Client: A methionine at the very end of the chain marks this site on chloroplastic short-chain dehydrogenase TIC 32, from flowering plants.

The target sequence is: MFGFLKQRRQTPSGFSSSSAAEEVTAGIDGSGLVAIVTGASSGIGAETCRVLALRGVRVVMGVRTPSAGERVKEEIVKNVPAAGIDVLQLDVSSMSSVKRFADNFNGLNLPLNILM

My starting minibinder, 94 residues long, is: SNLKVLLELLKEKNPSFESEELLEKVAKKLGESVEEVRDILESFYSASIIFKDPKGKGELIIFPHLGPGSKVSLEEQEKNVEKYRKAGIKVAVL

The two are predicted to dock like this:
């Protein structure tokens, strides 16, 4: 098997739309699922949110800086207009932030299927 | 860690989320103990989640995308993904 593999090259410039996460989740119907993504304004976290939203998952972004989360949400919605995304403040290093985030999430009355 | 505290707080309002019942179903499918399943899920860099697929007839597990500083190697994650898929569990890697 390995003797016939072409090495796939990844460049930074265009691969968010065809990332490995997007390729490996192709065909999964995420409608009806709800995800919390912590660290959601980071590069990996933002790509996770984009791919989940592309697959129909409702995403609740847990971000330290809400304005950074809103910018990520805006970019996703440009490409996935039906994306359901909420932005909630979350600093996982702060117990008071964690408790407040949990209260805020529970107040949305959503199921929880995915926590990342 | 505080992420584990967050998970416990959220599970109080979502009793079916990563429930003992779901862990038992997965363990039975794998021929493993619940503790072994839980240890694997807890070994990932972020939470890996077992839950009912709301549209399917089984379980869905989401493994996190591994990044720098992950405690689990890519090879190890790939082995776990293959093992779960062979047991009839839907698996995605995000």
């Amino acid at each position: 098997m390995f003797g016939f593999l072409k090495q796939r090259r990844q460049t930074p410039s265009g691969f968010s739309s065809s990332s490995a996460a997007e390729e490996v989740t192709a065909g999964i119907d995420g409608s009806g699922l709800v995800a919390i993504v912590t660290g959601a304004s980071s590069g990996i976290g933002a790509e996770t949110c984009r791919v989940l939203a592309l697959r129909g998952v409702r995403v609740v972004m847990g971000v330290r800086t809400p304005s950074a989360g809103e910018r990520v949400k805006e970019e996703i919605v440009k490409n996935v207009p039906a994306a359901g995304i909420d932005v909630l403040q979350l600093d996982v290093s702060s117990m008071s932030s964690v408790k407040r985030f949990a209260d805020n999430f529970n107040g949305l009355n959503l199921p929880l299927n995915i926590l990342m | 860690s505080n992420l584990k505290v967050l998970l416990e707080l959220l599970k109080e309002k979502n009793p079916s989320f990563e429930s003992e019942e779901l862990l038992e179903k997965v363990a039975k499918k794998l021929g493993e103990s619940v503790e072994e399943v839980r240890d694997i899920l807890e070994s990932f860099y972020s939470a890996s989640i077992i839950f009912k697929d709301p549209k399917g007839k089984g379980e869905l597990i989401i493994f996190p995308h591994l990044g720098p500083g992950s405690k689990v190697s890519l090879e190890e994650q790939e082995k776990n993904v293959e093992k779960y898929r062979k047991a009839g569990i839907k698996v995605a890697v995000l």

How do they meet?

Consultant: Every structure and outcome here is a computed prediction, unsupported by experiment. The binder's first helix lays L6, L9 and L10 against the target helix around A102. Binder S46 and I62, both in strands, touch that terminal methionine, target M116.

Client: Taking the starting binder as the incumbent, what does I50L+I61Y do?

Consultant: It brings a large predicted loss. Neither isoleucine touches the target consistently, and the mutant cannot be placed reliably, so the contacts offer no explanation.

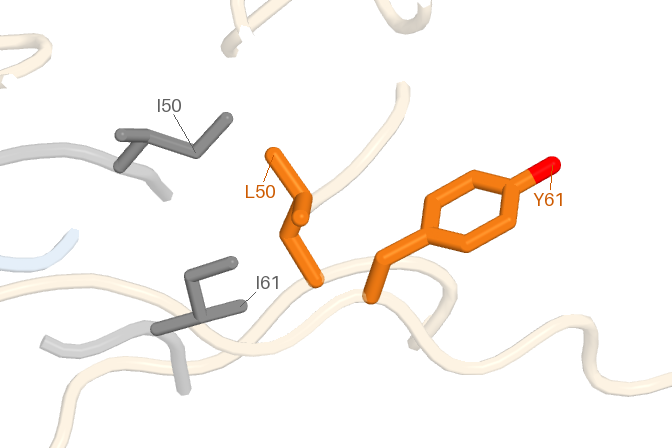
I50L+I61Y overlaid on the incumbent's pose, with old side chains gray and new ones orange; target residues, blue in close-ups, are too distant to appear. The close-ups each come from a single predicted structure, whose polar contacts are dashed; some don't hold up in repeat predictions, and the text doesn't count them.

Client: And F17S+K55R+G67L?

Consultant: A predicted loss, with no dependable pose. Binder F17 rests on target L112 and N113, binder K55 forms a salt bridge with target D29, and binder G67 grazes target I44. Arginine keeps the charge, so the missing aromatic ring is a plausible cause, though nothing isolates it.

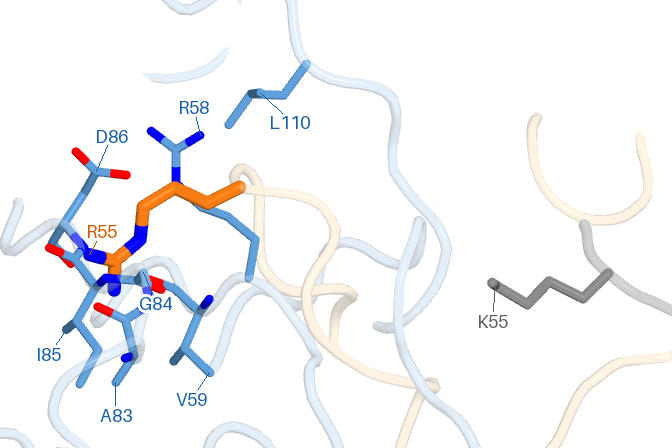
K55R overlaid on the incumbent's pose, with target R58, V59, D86 and L110.

Client: What about N2W+L6M?

Consultant: The predicted loss is large, and the mutant's placement is uncertain. Binder N2 hydrogen-bonds to the backbone of target V92, while binder L6 nestles against target V98, F101 and A102. Bulky tryptophan may break that bond, and flexible methionine may fit less snugly.

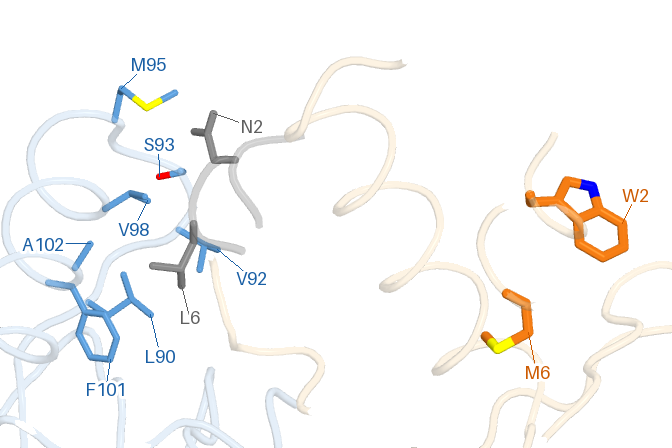
N2W+L6M overlaid on the incumbent's pose, with target V92, M95, V98, F101 and A102.

Client: How does L10F+F17R fare?

Consultant: It suffers a large predicted loss and finds no convincing pose. Binder L10 sits among target I36, A102, F105 and L112, where a rigid ring may be too big. Arginine meanwhile puts a charge where binder F17 covers the nonpolar target L112.

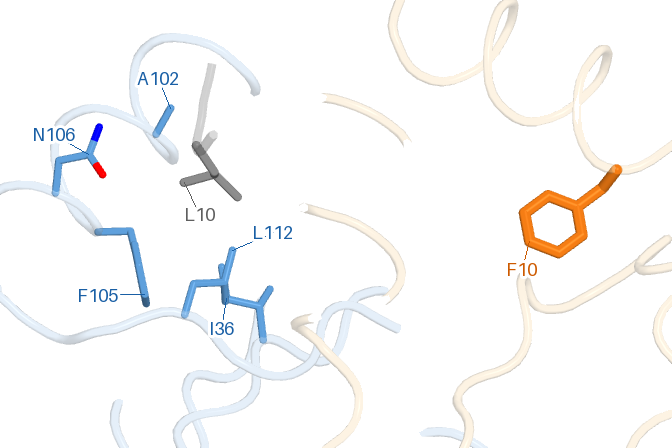
L10F overlaid on the incumbent's pose, with target I36, A102, F105 and L112.

Client: What follows from L6Y+K13S+S46L?

Consultant: Another large predicted loss, without a trustworthy pose. Tyrosine could crowd binder L6's niche beside target F101. Serine probably cannot reach target N106 as binder K13 does, and S46L adds bulk against target M116. Any of these could contribute.

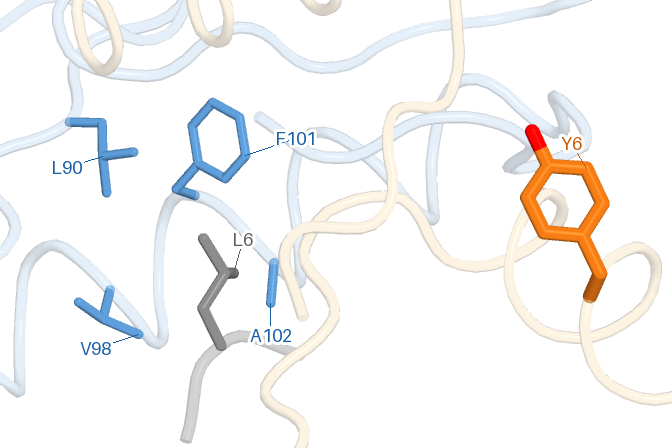
L6Y overlaid on the incumbent's pose, with target L90, V98, F101 and A102.

Client: And F51S+K55E?

Consultant: This gives a large predicted loss and an unresolved pose. Serine removes the ring that binder F51 lays over target L33, N113 and I114. Glutamate reverses the charge facing target D29, which may turn attraction into repulsion.

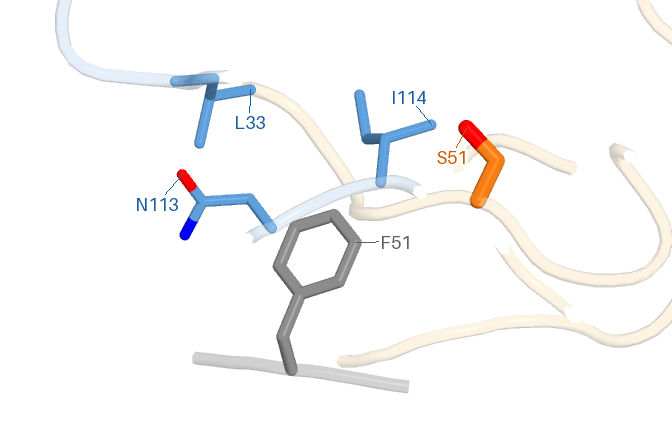
F51S overlaid on the incumbent's pose, with target L33, N113 and I114.

Client: What does L10N+F17Y do?

Consultant: The mutant shows a large predicted loss and no settled placement. Asparagine brings an amide into the greasy pocket by target I36 and F105, probably shedding water without gaining hydrogen bonds. Tyrosine keeps the ring that meets target L112, so it looks milder, but is not tested alone.

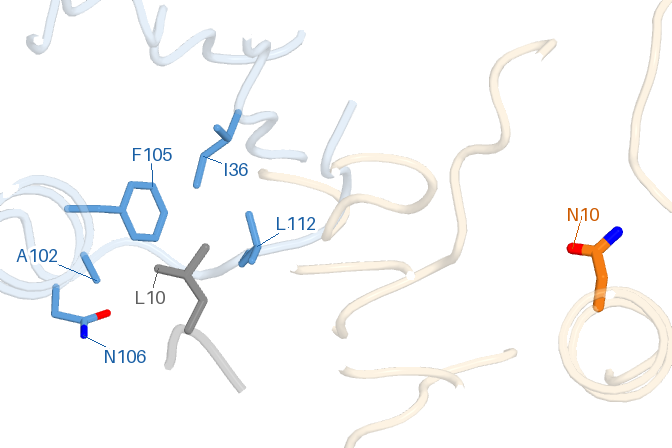
L10N overlaid on the incumbent's pose, with target I36, A102, F105 and L112.

Client: How about N14L+S46M+A92L?

Consultant: That is a predicted loss, again with an unreliable pose. Binder N14 hydrogen-bonds to the backbone of target L112, which a leucine side chain cannot do. The other mutations enlarge small residues, one beside target M116 and one near target T25 and I28, so crowding is also possible.

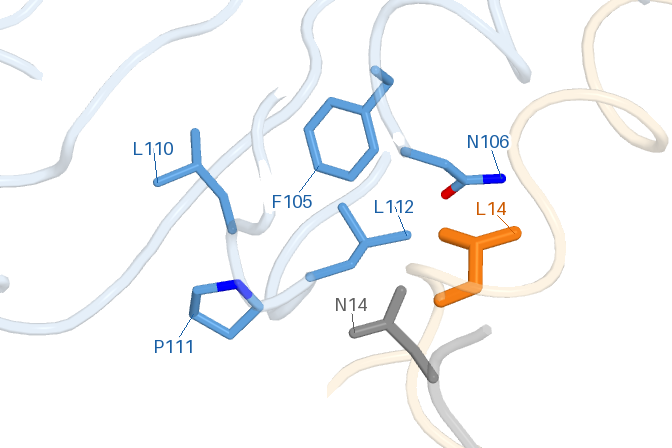
N14L overlaid on the incumbent's pose, with target F105, N106, P111 and L112.

Client: And F51E+K55L?

Consultant: A large loss is predicted, and no clear pose emerges. Glutamate puts a charge where binder F51 covers target L33 and I114, while leucine cannot form a salt bridge with target D29. Each position plausibly gets chemistry that its neighbors disfavor.

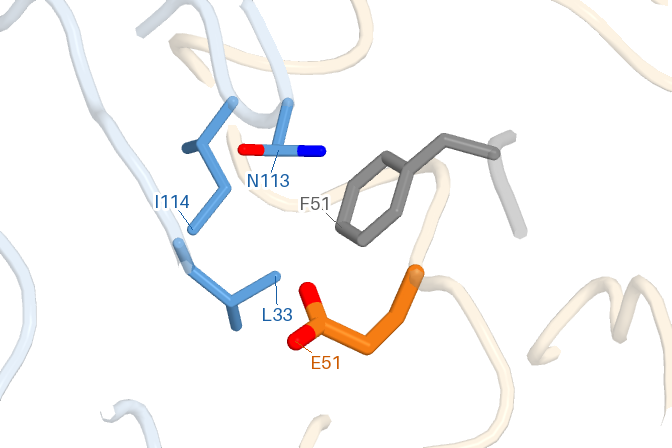
F51E overlaid on the incumbent's pose, with target L33, N113 and I114.

Client: What happens with L10M+F17D+P54Y?

Consultant: Probably a predicted loss. Binder M10 keeps target A102, F105 and L112 but loses I36, and binder D17 gives up the phenylalanine's contacts. Binder Y54 leaves target L33 to hydrogen-bond with the backbone of target D29. The pose shifts, adding contacts through binder I50 and K52, but these may not repay the lost packing.

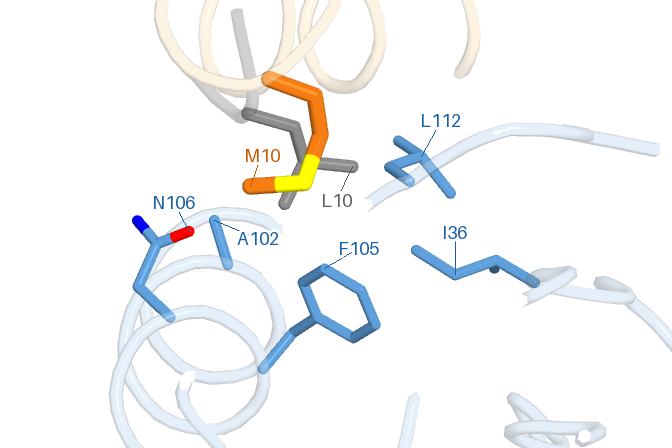
L10M with target I36, A102, F105 and L112.

Client: What about S16E+Y45D+H65Q?

Consultant: It earns a predicted gain and becomes the incumbent. Binder H65 only brushes target I44 and M116, and Q65 makes no lasting contact. Binder positions 16 and 45 have none before or after. The binder becomes more negative, but the contacts do not explain the gain.

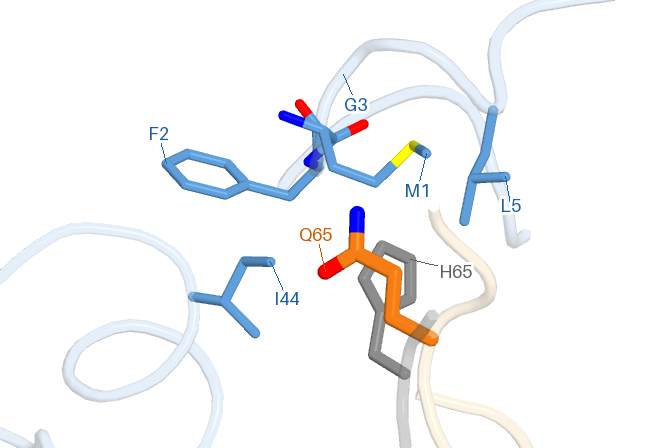
H65Q with target M1, F2, L5 and I44.

Client: On that incumbent, what does L6D+K52T+L74V do?

Consultant: It produces a large predicted loss, with no credible pose. Binder L6 lies against target V98 and F101, where burying a charged aspartate should be costly. That seems the likeliest cause, since binder K52 only skims the target and L74 has no regular contact.

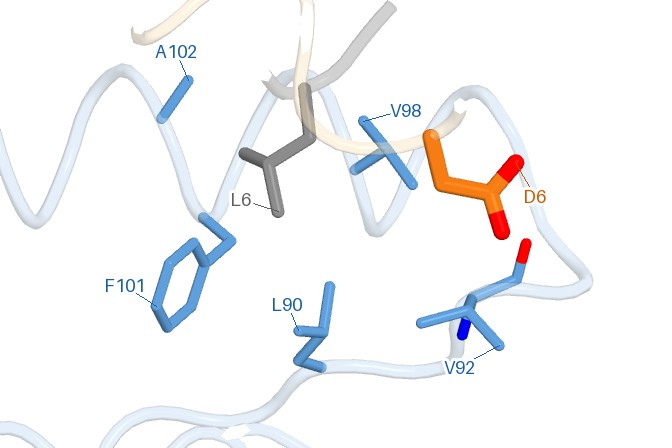
L6D overlaid on the incumbent's pose, with target V92, V98, F101 and A102.

Client: And N14D+K55Q+Q65L?

Consultant: The prediction is essentially level, so the incumbent stays. Binder D14 keeps the hydrogen bond to target L112 but loses the packing, and binder Q55 gives up the salt bridge with target D29 and the bond to target S31. Binder L65 newly meets target E47 and T48. These effects may cancel, or each may be small.

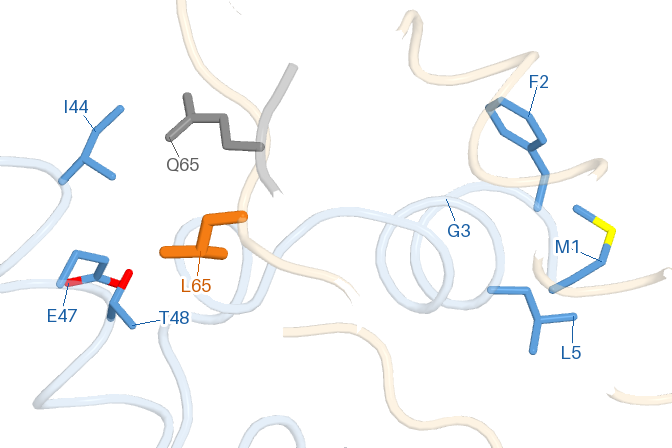
Q65L with target I44, E47 and T48.

Client: How does L7K+I61Y fare?

Consultant: A predicted gain, and both mutations are carried forward. Binder K7 still leans on target L115, presumably through its hydrocarbon stem. Binder Y61 reaches target I28, where isoleucine has no steady contact. Binder I50, K52 and A92 also pick up target N113, S31 and T25, respectively, so a broader interface may be the reason.

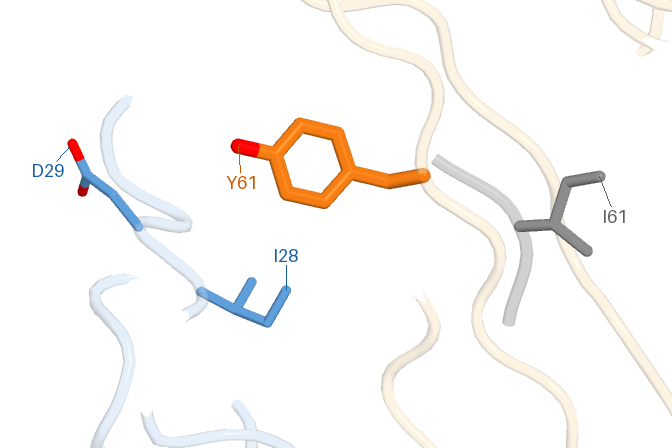
I61Y with target I28 and D29.

Client: What comes of E12K+E18F+E20D?

Consultant: The result is a predicted loss. None of the three glutamates holds the target, and only binder F18 gains contacts, with target L112 and L115. However, binder L10 loses target A102, and binder A92 loses target T25. The added ring or the altered charges may disturb existing packing.

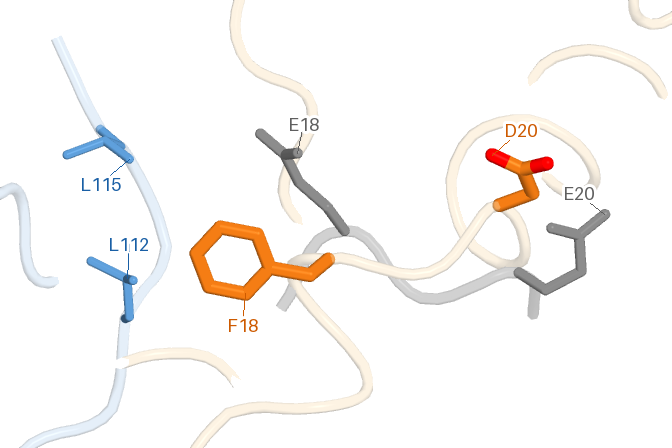
E18F+E20D with target L112 and L115.

Client: And N14S+G67S?

Consultant: This too is a predicted loss. Binder S14 retains the hydrogen bond and packing with target L112, and binder position 67 stays disengaged. Elsewhere, binder N2, L10 and F17 lose target M95, I36 and I114, respectively, while binder L3 and Q65 gain contacts. The shorter serine may keep its bond at the expense of the surrounding fit.

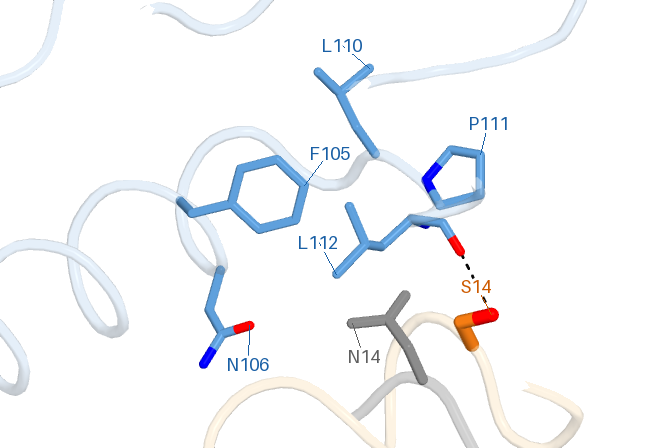
N14S with target F105, N106, P111 and L112.

Client: What about F17I+E78F?

Consultant: It takes a large predicted loss. Binder F17 now spans target L112, N113, I114 and L115, whereas isoleucine reaches only L112. This suggests that the ring's breadth matters beyond being hydrophobic. Binder position 78 has no stable target contact either way, though E78F could affect the binder itself.

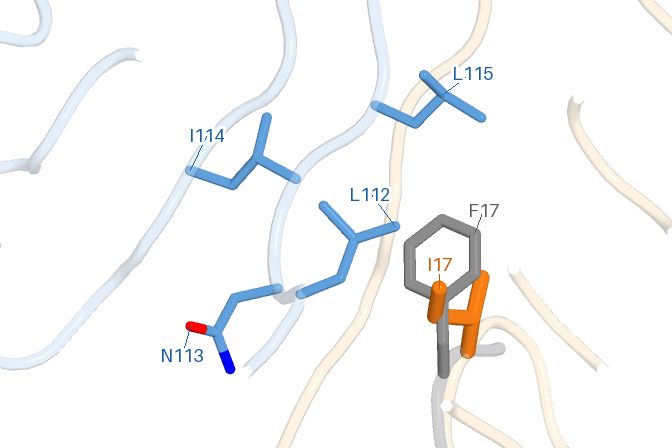
F17I with target L112, N113, I114 and L115.

Client: What does I50L+P64V do?

Consultant: It delivers a predicted gain and replaces the incumbent. Binder L50 keeps target L33 but releases N113, and binder V64 just grazes target M116. Its neighbors F63 and Q65 now press against that methionine, although binder K52, K90 and L94 each lose a contact. Removing proline may let the strand settle, but the two mutations are not separated.

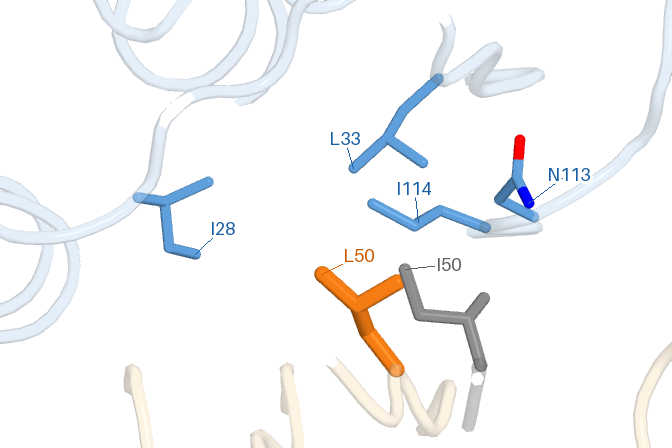
I50L with target I28, L33, N113 and I114.

Client: And K7R+E78S+V91A?

Consultant: A predicted loss. Binder R7 touches target L115 as lysine does, binder position 78 remains uninvolved, and binder A91 loses valine's faint touch on target V24. Binder K52 even gains a salt bridge with target D29, so the contacts give no clear reason.

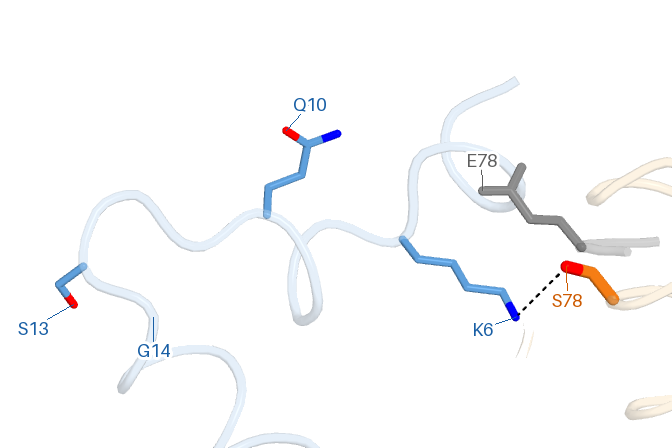
E78S with target K6, Q10, S13 and G14.

Client: Which design is best overall?

Consultant: The one carrying L7K+S16E+Y45D+I50L+I61Y+P64V+H65Q, a large predicted gain over the start, with a confidently modelled interface. It includes I50L and I61Y, which together lose heavily in the starting design, so their effect appears to depend on the surrounding sequence.

Its sequence is: SNLKVLKELLKEKNPEFESEELLEKVAKKLGESVEEVRDILESFDSASILFKDPKGKGELYIFVQLGPGSKVSLEEQEKNVEKYRKAGIKVAVL

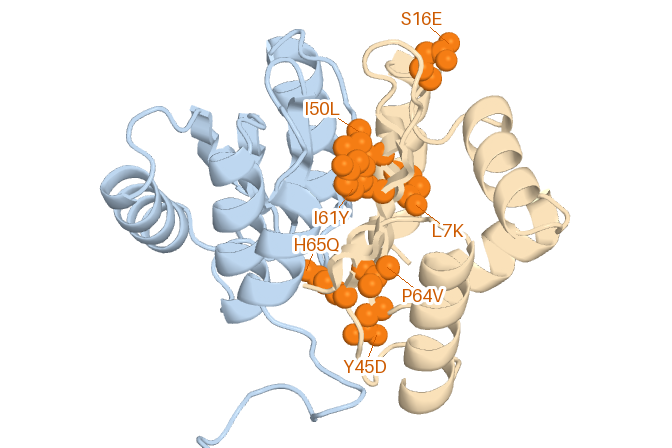
The final complex, with the target pale blue, the binder pale orange and side chains that differ from the start as orange spheres.

Client: So what does this target want from a binder?

Consultant: The predictions favor a helix with leucines at binder positions 6 and 10, fitted against target F101, A102 and F105. They favor asparagines at binder positions 2 and 14, bonding to the backbone of target V92 and L112, and a phenylalanine at 17 lying across target L112 to L115. Lysine serves at binder position 7, beside target L115.

Along the binder's strands, the favored design sets L50 on target L33, Y61 on target I28, and F63 and Q65 around target M116, while binder S48 bonds to the backbone of target L115.

The predictions disfavor mutants with polar, charged or aromatic replacements for the two helix leucines, or without the phenylalanine at binder position 17 or, in the starting design, 51, although all such mutations come with others. Above all, they favor keeping that nonpolar packing intact over trading it for new contacts.